The target is a Zn-binding Pro-Ala-Ala-Arg (PAAR) domain protein from Rhodanobacteraceae: MTGRLIVVGDLHSHGGTMEHGCAHARIDGLAIVRLGDEAACPQHGKTRVATASSGIRYHGAVAACDGDELECGAVLMARQHRVTRI

The starting binder was this nanobody, numbered sequentially along its chain: QVQLVESGGGLVQAGGSLRLSCAASGFTISDDNAWWYRQAPGKEREWVAAINSDGSRTWYADSVKGRFTISRDNAKNTVYLQMNSLKPEDTAVYYCNVARYLPNLPPVRYWGQGTQVTVSA

Predicted structure:
Amino acid sequence: MTGRLIVVGDLHSHGGTMEHGCAHARIDGLAIVRLGDEAACPQHGKTRVATASSGIRYHGAVAACDGDELECGAVLMARQHRVTRI
Amino acid sequence: QVQLVESGGGLVQAGGSLRLSCAASGFTISDDNAWWYRQAPGKEREWVAAINSDGSRTWYADSVKGRFTISRDNAKNTVYLQMNSLKPEDTAVYYCNVARYLPNLPPVRYWGQGTQVTVSA
């Protein structure tokens, strides 16, 4: 199953930006966001990735994808360009 | 050239309804997520609602859930906020925000100039 992974710069439903990701795993130059990575929420302040449903690990942590949640309840919203497989 | 323009605000009595529009020009929003925010006098801007690019998923702040509906018409390059059962505490300037996707860069956020909504008791 192909899912849209979350990278640094992507936004969440509360309107904040994903600021931290894996230094050693990148898509198009942008670090992949994983379970436990820190984010800022305009309503709740410092928060972290609470779920990660991709099934893919990068350096020991599972990558987050579209629909995963922060501790504050915000939902991660992947870039809207399609991730296409054959 | 890139511009978001909100419209549809106004003065309405409590219990009334308004429909806000956010029209984009200079770019196509069909690949972009969109949000509504509001800012009351003397308060920080707060998030109201969000919608994904094809409109299949929507999210709402607890204070407006069940009363407000975000929607989009990608053919008209426009995002909407239907506001029902309005209360005086909904009085604010309402802003539309779109995160325009750029290759190899974080999304660039665009904001409109806002539209005033005033709800009288």
């Amino acid at each position: 199953m192909t899912g849209r992974l979350i990278v640094v710069g992507d936004l969440h439903s509360h309107g904040g930006t994903m600021e931290h990701g894996c230094a050693h795993a990148r898509i198009d130059g942008l670090a992949i966001v994983r379970l436990g990575d820190e984010a800022a929420c305009p309503q709740h302040g410092k928060t972290r990735v609470a779920t990660a449903s991709s099934g893919i690990r990068y350096h020991g942590a599972v990558a987050a994808c579209d629909g995963d949640e922060l501790e504050c309840g915000a939902v991660l919203m992947a870039r809207q360009h399609r991730v296409t497989r054959i | 050239q890139v511009q978001l323009v909100e419209s549809g605000g106004g003065l309405v009595q409590a219990g009334g309804s308004l429909r806000l529009s956010c029209a984009a020009s200079g770019f196509t929003i069909s690949d972009d997520n969109a949000w509504w925010y509001r800012q009351a006098p003397g308060k920080e801007r707060e998030w109201v609602a969000a919608i994904n690019s094809d409109g299949s998923r929507t999210w709402y702040a607890d204070s407006v859930k069940g009363r407000f509906t975000i929607s989009r018409d990608n053919a008209k390059n426009t995002v909407y906020l239907q506001m029902n059962s309005l209360k005086p505490e909904d009085t604010a300037v309402y802003y539309c925000n779109v995160a325009r996707y750029l290759p190899n860069l974080p999304p660039v956020r665009y904001w409109g100039q806002g539209t005033q909504v005033t709800v009288s008791a």

All structures and binding outcomes here are computed predictions, and none was measured in an experiment.

## Variant 1: D31N/Y101S/L105R

With D31N/Y101S/L105R, computed binding went down. In the starting binder, Y101 of CDR3 lay against target R79, the backbone of L105 hydrogen-bonded to the same arginine, and D31 of CDR1 grazed target Q80. The variant could not be placed reliably on the target. Losing an aromatic ring and adding a positive charge near R79 may both have hurt.

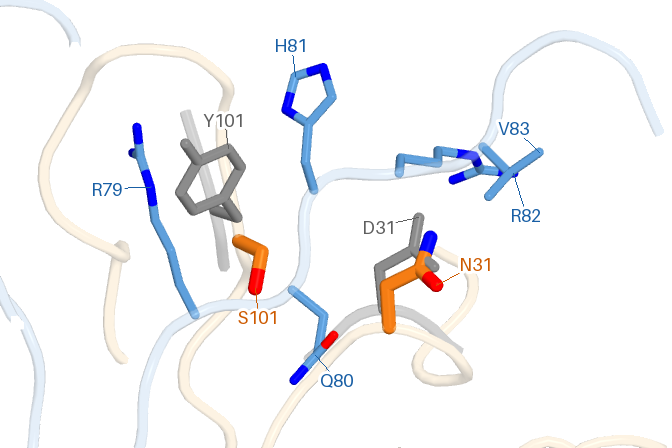
Y101S and D31N near target R79 to V83, with old side chains in gray, new ones in orange and target residues in blue. Throughout, dashed lines are the polar contacts of just the one model drawn; only those that persist from model to model count as bonds in the text.

## Variant 2: D32N/A50L

The predicted effect of D32N/A50L was negative. Binder D32 had no consistent partner, whereas A50 in CDR2 rested its methyl group on target S13 and M77. Leucine may fit poorly there, although no dependable binding geometry emerged to show it.

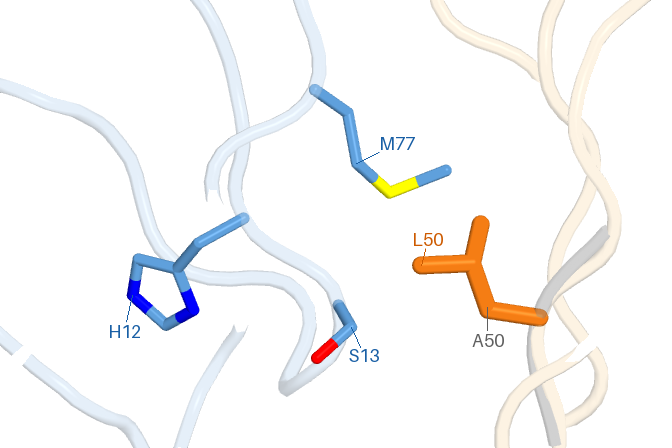
A50L beside target H12, S13 and M77, with the variant superimposed on the earlier design's pose.

## Variant 3: N33Y/L105H/R109N

N33Y/L105H/R109N made the nanobody less likely to bind, by the model. All of these positions had been engaged: N33 touched target M77, L105 bonded through its backbone to target R79, and R109 lay on target L11 while hydrogen-bonding to the G15 backbone. A short asparagine might not match arginine's reach, but the variant's placement was too uncertain to tell.

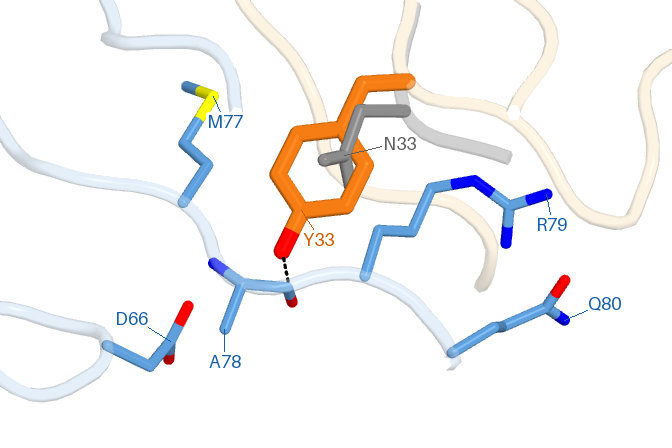
N33Y with target D66 and M77 to Q80.

## Variant 4: D32I/L105V

D32I/L105V caused the modelled interface to deteriorate, and the starting sequence remained the working design. Binder D32 had no regular contact to lose, and L105 held target R79 through backbone atoms that valine also has. The old contacts therefore do not explain why no convincing complex was found.

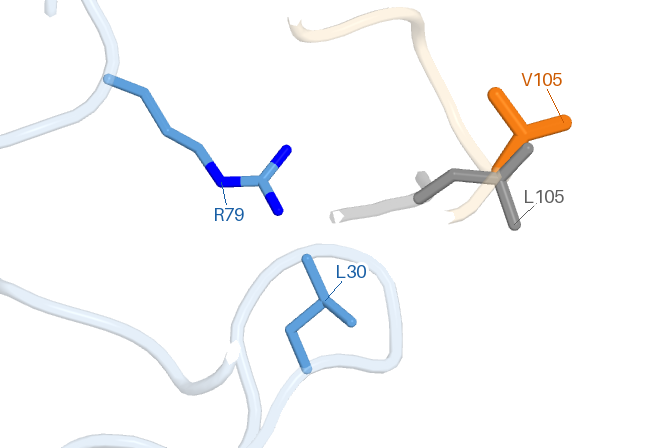
L105V near target L30 and R79, with the variant overlaid on the earlier design's pose.

## Variant 5: N33H/R100D/N104Y

With N33H/R100D/N104Y, computed binding went up, and this became the working design. Binder H33 kept asparagine's contact with target M77 and added a hydrogen bond to the target's A78 backbone. Histidine plausibly suits this spot because its ring offers both a flat face and polar nitrogens.

In CDR3, Y104 settled against target D28, which N104 had only brushed. Neither residue at binder position 100 engaged the target consistently. Since the mutations came together, none can claim the gain alone.

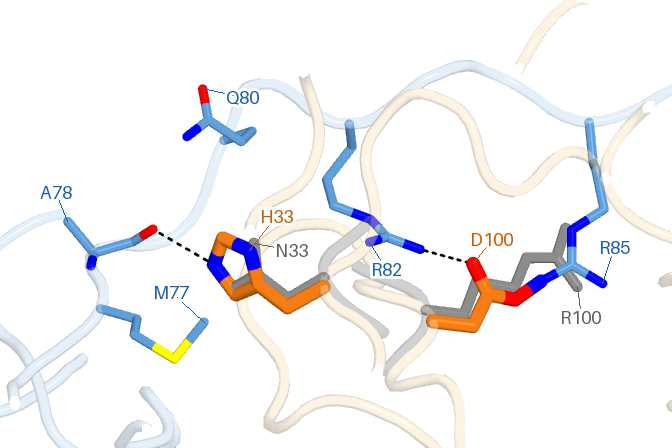
N33H and R100D with target M77, A78, Q80, R82 and R85.

## Variant 6: A50L/N52M

The CDR2 pair A50L/N52M had a strongly negative predicted effect. In the working design, A50 sat against target S13 and N52 skimmed target M77. With larger hydrophobic side chains at both positions, the binder had no trustworthy placement. Leucine at 50 was again a suspect, though it had not been tested alone.

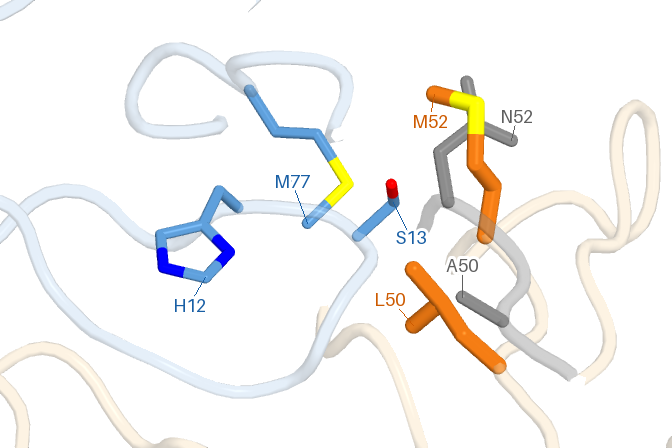
A50L and N52M beside target H12, S13 and M77.

## Variant 7: H33F/L105G

After H33F/L105G, the modelled interface deteriorated sharply. Phenylalanine has a ring but lacks the polar atoms that let binder H33 bond to the backbone of target A78. Glycine at 105 may also have loosened the stretch of CDR3 that bonded to target R79. Both ideas are inferences, as the variant gave no reliable complex.

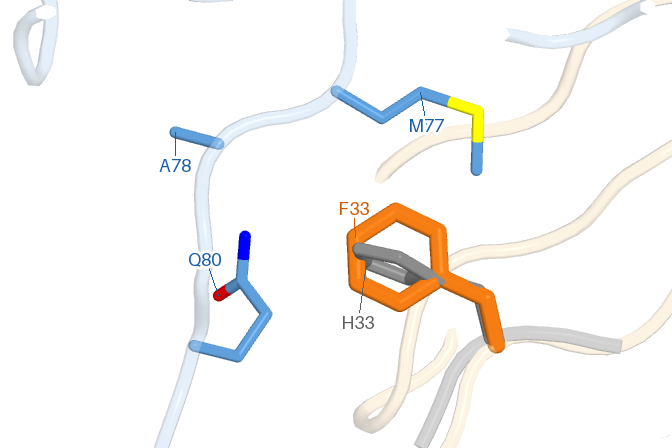
H33F next to target M77, A78 and Q80.

## Variant 8: D31F/W59P

D31F/W59P made the nanobody much more likely to bind, by the model, and both mutations entered the working design. Binder W59 had covered target S13, V75 and M77, and the compact proline kept S13 and V75. F31 made no lasting contact, where D31 had grazed target Q80 and H81.

Elsewhere, binder H33 gained contact with target L11 and a hydrogen bond to the M77 backbone. Binder W35 gained packing against target S13, while R109 lost its contact with target L11. Removing the bulky tryptophan may have let these residues seat better, but its effect cannot be separated from that of D31F.

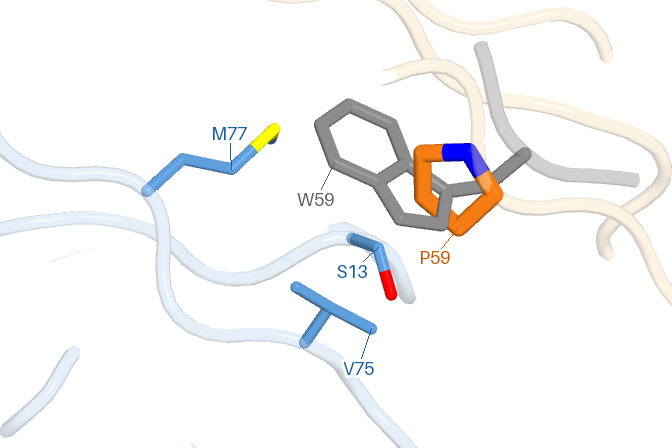
W59P with target S13, V75 and M77.

## Variant 9: H33N/D100R/Y101R

Computed binding fell steeply with H33N/D100R/Y101R. The variant restored two starting residues, giving up the histidine that lay on target L11 and M77 and bonded to the M77 backbone. It also put arginine where Y101 had met target R79, which could set like charges against each other. No well-defined complex remained to distinguish these explanations.

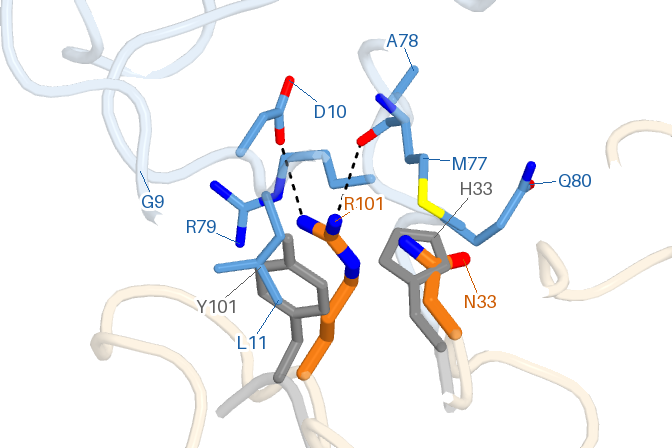
Y101R and H33N among target G9 to L11 and M77 to Q80.

## Variant 10: S53Q/R57Y/Y101Q

For S53Q/R57Y/Y101Q, the predicted effect was strongly negative. Much of the packing survived, with Q53 on target Q80, Y57 on target D66 and G67, and Q101 on target R79.

However, binder R57 had also formed a salt bridge with D66 and a hydrogen bond to its backbone, and the neutral tyrosine made neither. Hydrogen bonds from framework Y37 to target H14 and from W47 to target Q43 vanished too. These polar losses probably outweighed a renewed contact between binder Y104 and target D28.

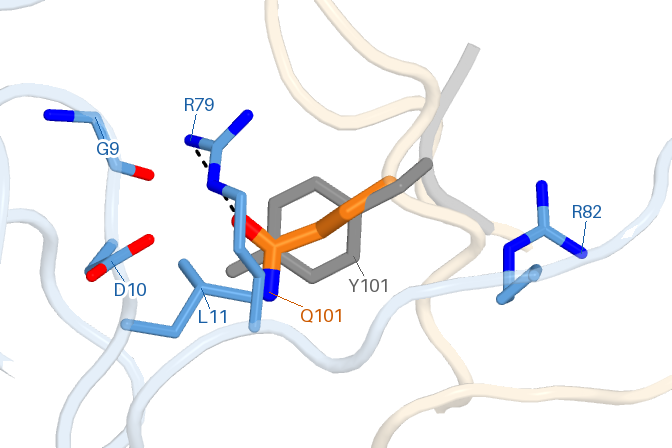
Y101Q with target G9, D10, L11, R79 and R82.

## Variant 11: D32N/N52L

D32N/N52L left the nanobody far less likely to bind, by the model. L52 pressed on target M77 more fully than asparagine had, while N32 lost aspartate's faint contact with target Q80.

The binder also shifted. Its H33 lost target L11 and the bond to the M77 backbone, its W35 left target G15, and its D54 approached the like-charged target D66. New contacts from W47 to target Q43 and from R57 to target G67 apparently did not compensate.

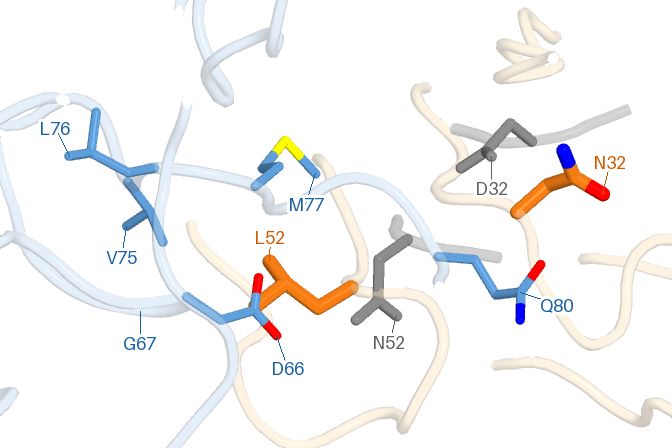
N52L and D32N with target D66, G67, V75 to M77 and Q80.

## Variant 12: H33L/A50Q/D100W

The modelled interface deteriorated greatly with H33L/A50Q/D100W. L33 still touched target L11 and M77, but its hydrocarbon side chain could not bond to the M77 backbone. Q50 kept alanine's contacts with target S13 and M77, and W100 found no regular partner.

Binder S53 came away from target Q80, although Y101 picked up contacts with target D10, M77 and A78. Like H33F, this variant suggests that position 33 needs hydrogen bonding as well as packing.

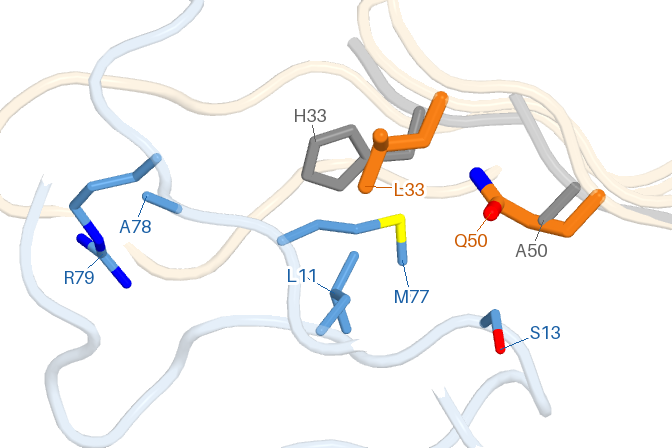
H33L and A50Q beside target L11, S13 and M77 to R79.

## Variant 13: I29Q/A50L/Y101T

I29Q/A50L/Y101T sent computed binding far down. Binder I29 had only skimmed target V83, but A50 had rested on target S13 and M77, and Y101 on target R79. As in the earlier A50L variants, the binder could not be positioned with confidence. Glutamine had been accommodated at 50, so any problem with leucine may involve its branched shape more than size alone.

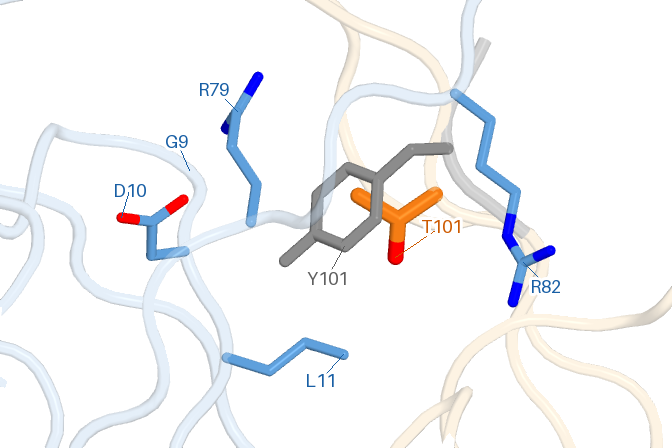
Y101T near target G9, D10, L11, R79 and R82.

## Variant 14: S30E/W35I/D100S

S30E/W35I/D100S had a large negative predicted effect. Binder positions 30 and 100 made no persistent contact before or after, which points to W35I as the likeliest cause. The broad tryptophan had spanned target L11, S13, G15 and M77 and hydrogen-bonded to the H12 and S13 backbone, whereas isoleucine scarcely reached G15. The binder moved, and its Y37, S53 and P107 lost their contacts with target H14, Q80 and L11, respectively.

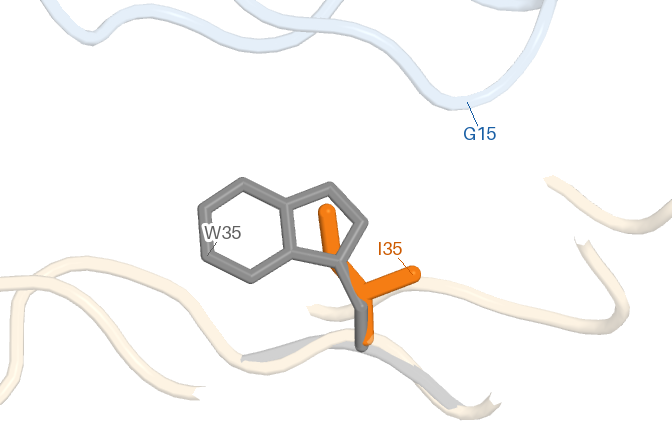
W35I beside target G15, with the old binder superimposed on the new pose.

## Variant 15: I29F/F31I/D32G

With I29F/F31I/D32G, computed binding was about the same, and the working design was kept. F29 leaned on target R82 in place of isoleucine's light touch on V83, while I31 and G32 made no stable contact. Packing against target M77 passed from binder A50 to N52. This stretch of CDR1 seemed tolerant of quite different side chains.

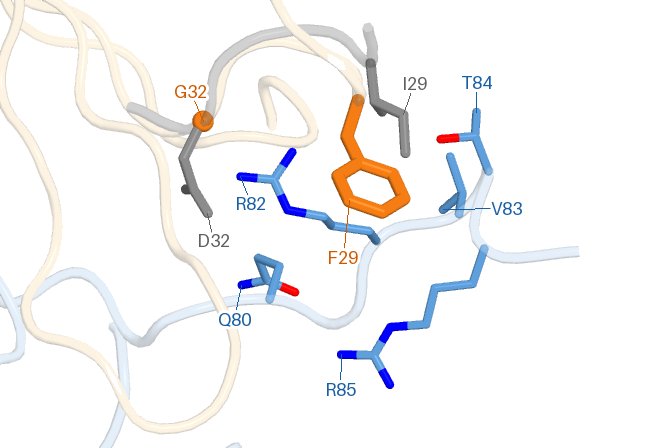
I29F and D32G near target Q80 and R82 to R85.

## Variant 16: F31I/S53T/Y101Q

The modelled interface improved with F31I/S53T/Y101Q, which became the working design. I31 had no steady partner, and T53 met target Q80 more lightly than serine had. The binder shifted, with Q101 lying against target Q80 and H81 instead of tyrosine's partner, R79. That arginine now hydrogen-bonded to the backbone of binder L102 and Y104, and N52 replaced A50 against target M77.

The new CDR3 contacts may explain the gain. Y101Q had also appeared in the much poorer variant 10, so its value may depend on the mutations that accompany it.

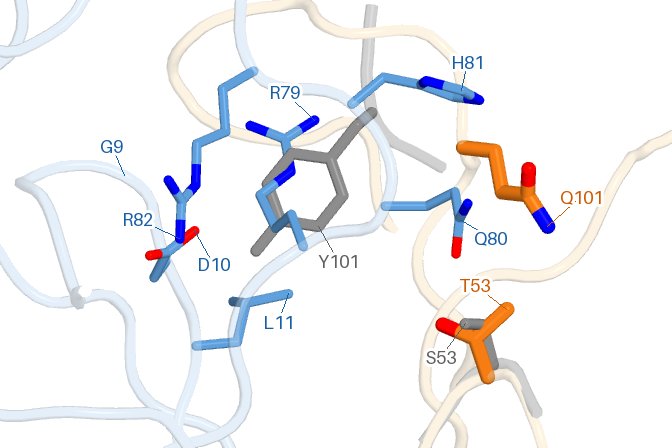
Y101Q and S53T with target G9 to L11 and R79 to R82.

## The resulting design

Variant 16 was the best design overall: QVQLVESGGGLVQAGGSLRLSCAASGFTISIDHAWWYRQAPGKEREWVAAINTDGSRTPYADSVKGRFTISRDNAKNTVYLQMNSLKPEDTAVYYCNVADQLPYLPPVRYWGQGTQVTVSA

Relative to the start, it carried D31I/N33H/S53T/W59P/R100D/Y101Q/N104Y. Its predicted binding was far better, and its interface was modelled with confidence.

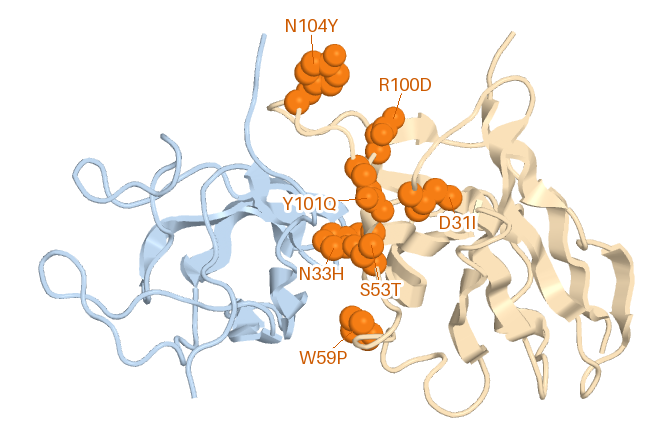
The whole final complex, with the target in pale blue, the binder in pale orange and side chains that differ from the start as orange spheres.

## What this target wants from a binder

The predictions favor side chains that cover target L11 and M77 while hydrogen-bonding to nearby backbone, as tryptophan at binder position 35 and histidine at 33 did. Framework aromatics Y37 and W47 extended that bonding to target H14 and S13. Arginine at 57 supplied a positive partner for target D66, and compact residues, alanine at 50 and proline at 59, suited the surface around target S13.

Along target R79 to V83, the favored CDR3 offered backbone hydrogen bonds from L102 and Y104, with packing from Q101, P103 and P107. Binder D32 also joined this patch in the final design, while positions 29 and 31 appeared more permissive.

The predictions argue against shrinking binder W35, removing the charge at 57, making 33 purely hydrophobic, or putting larger hydrophobic residues at 50 and 52. Each of these lessons is inferred from mutations made in combination, but together they suggest that packing on this target is a poor substitute for lost polar contacts.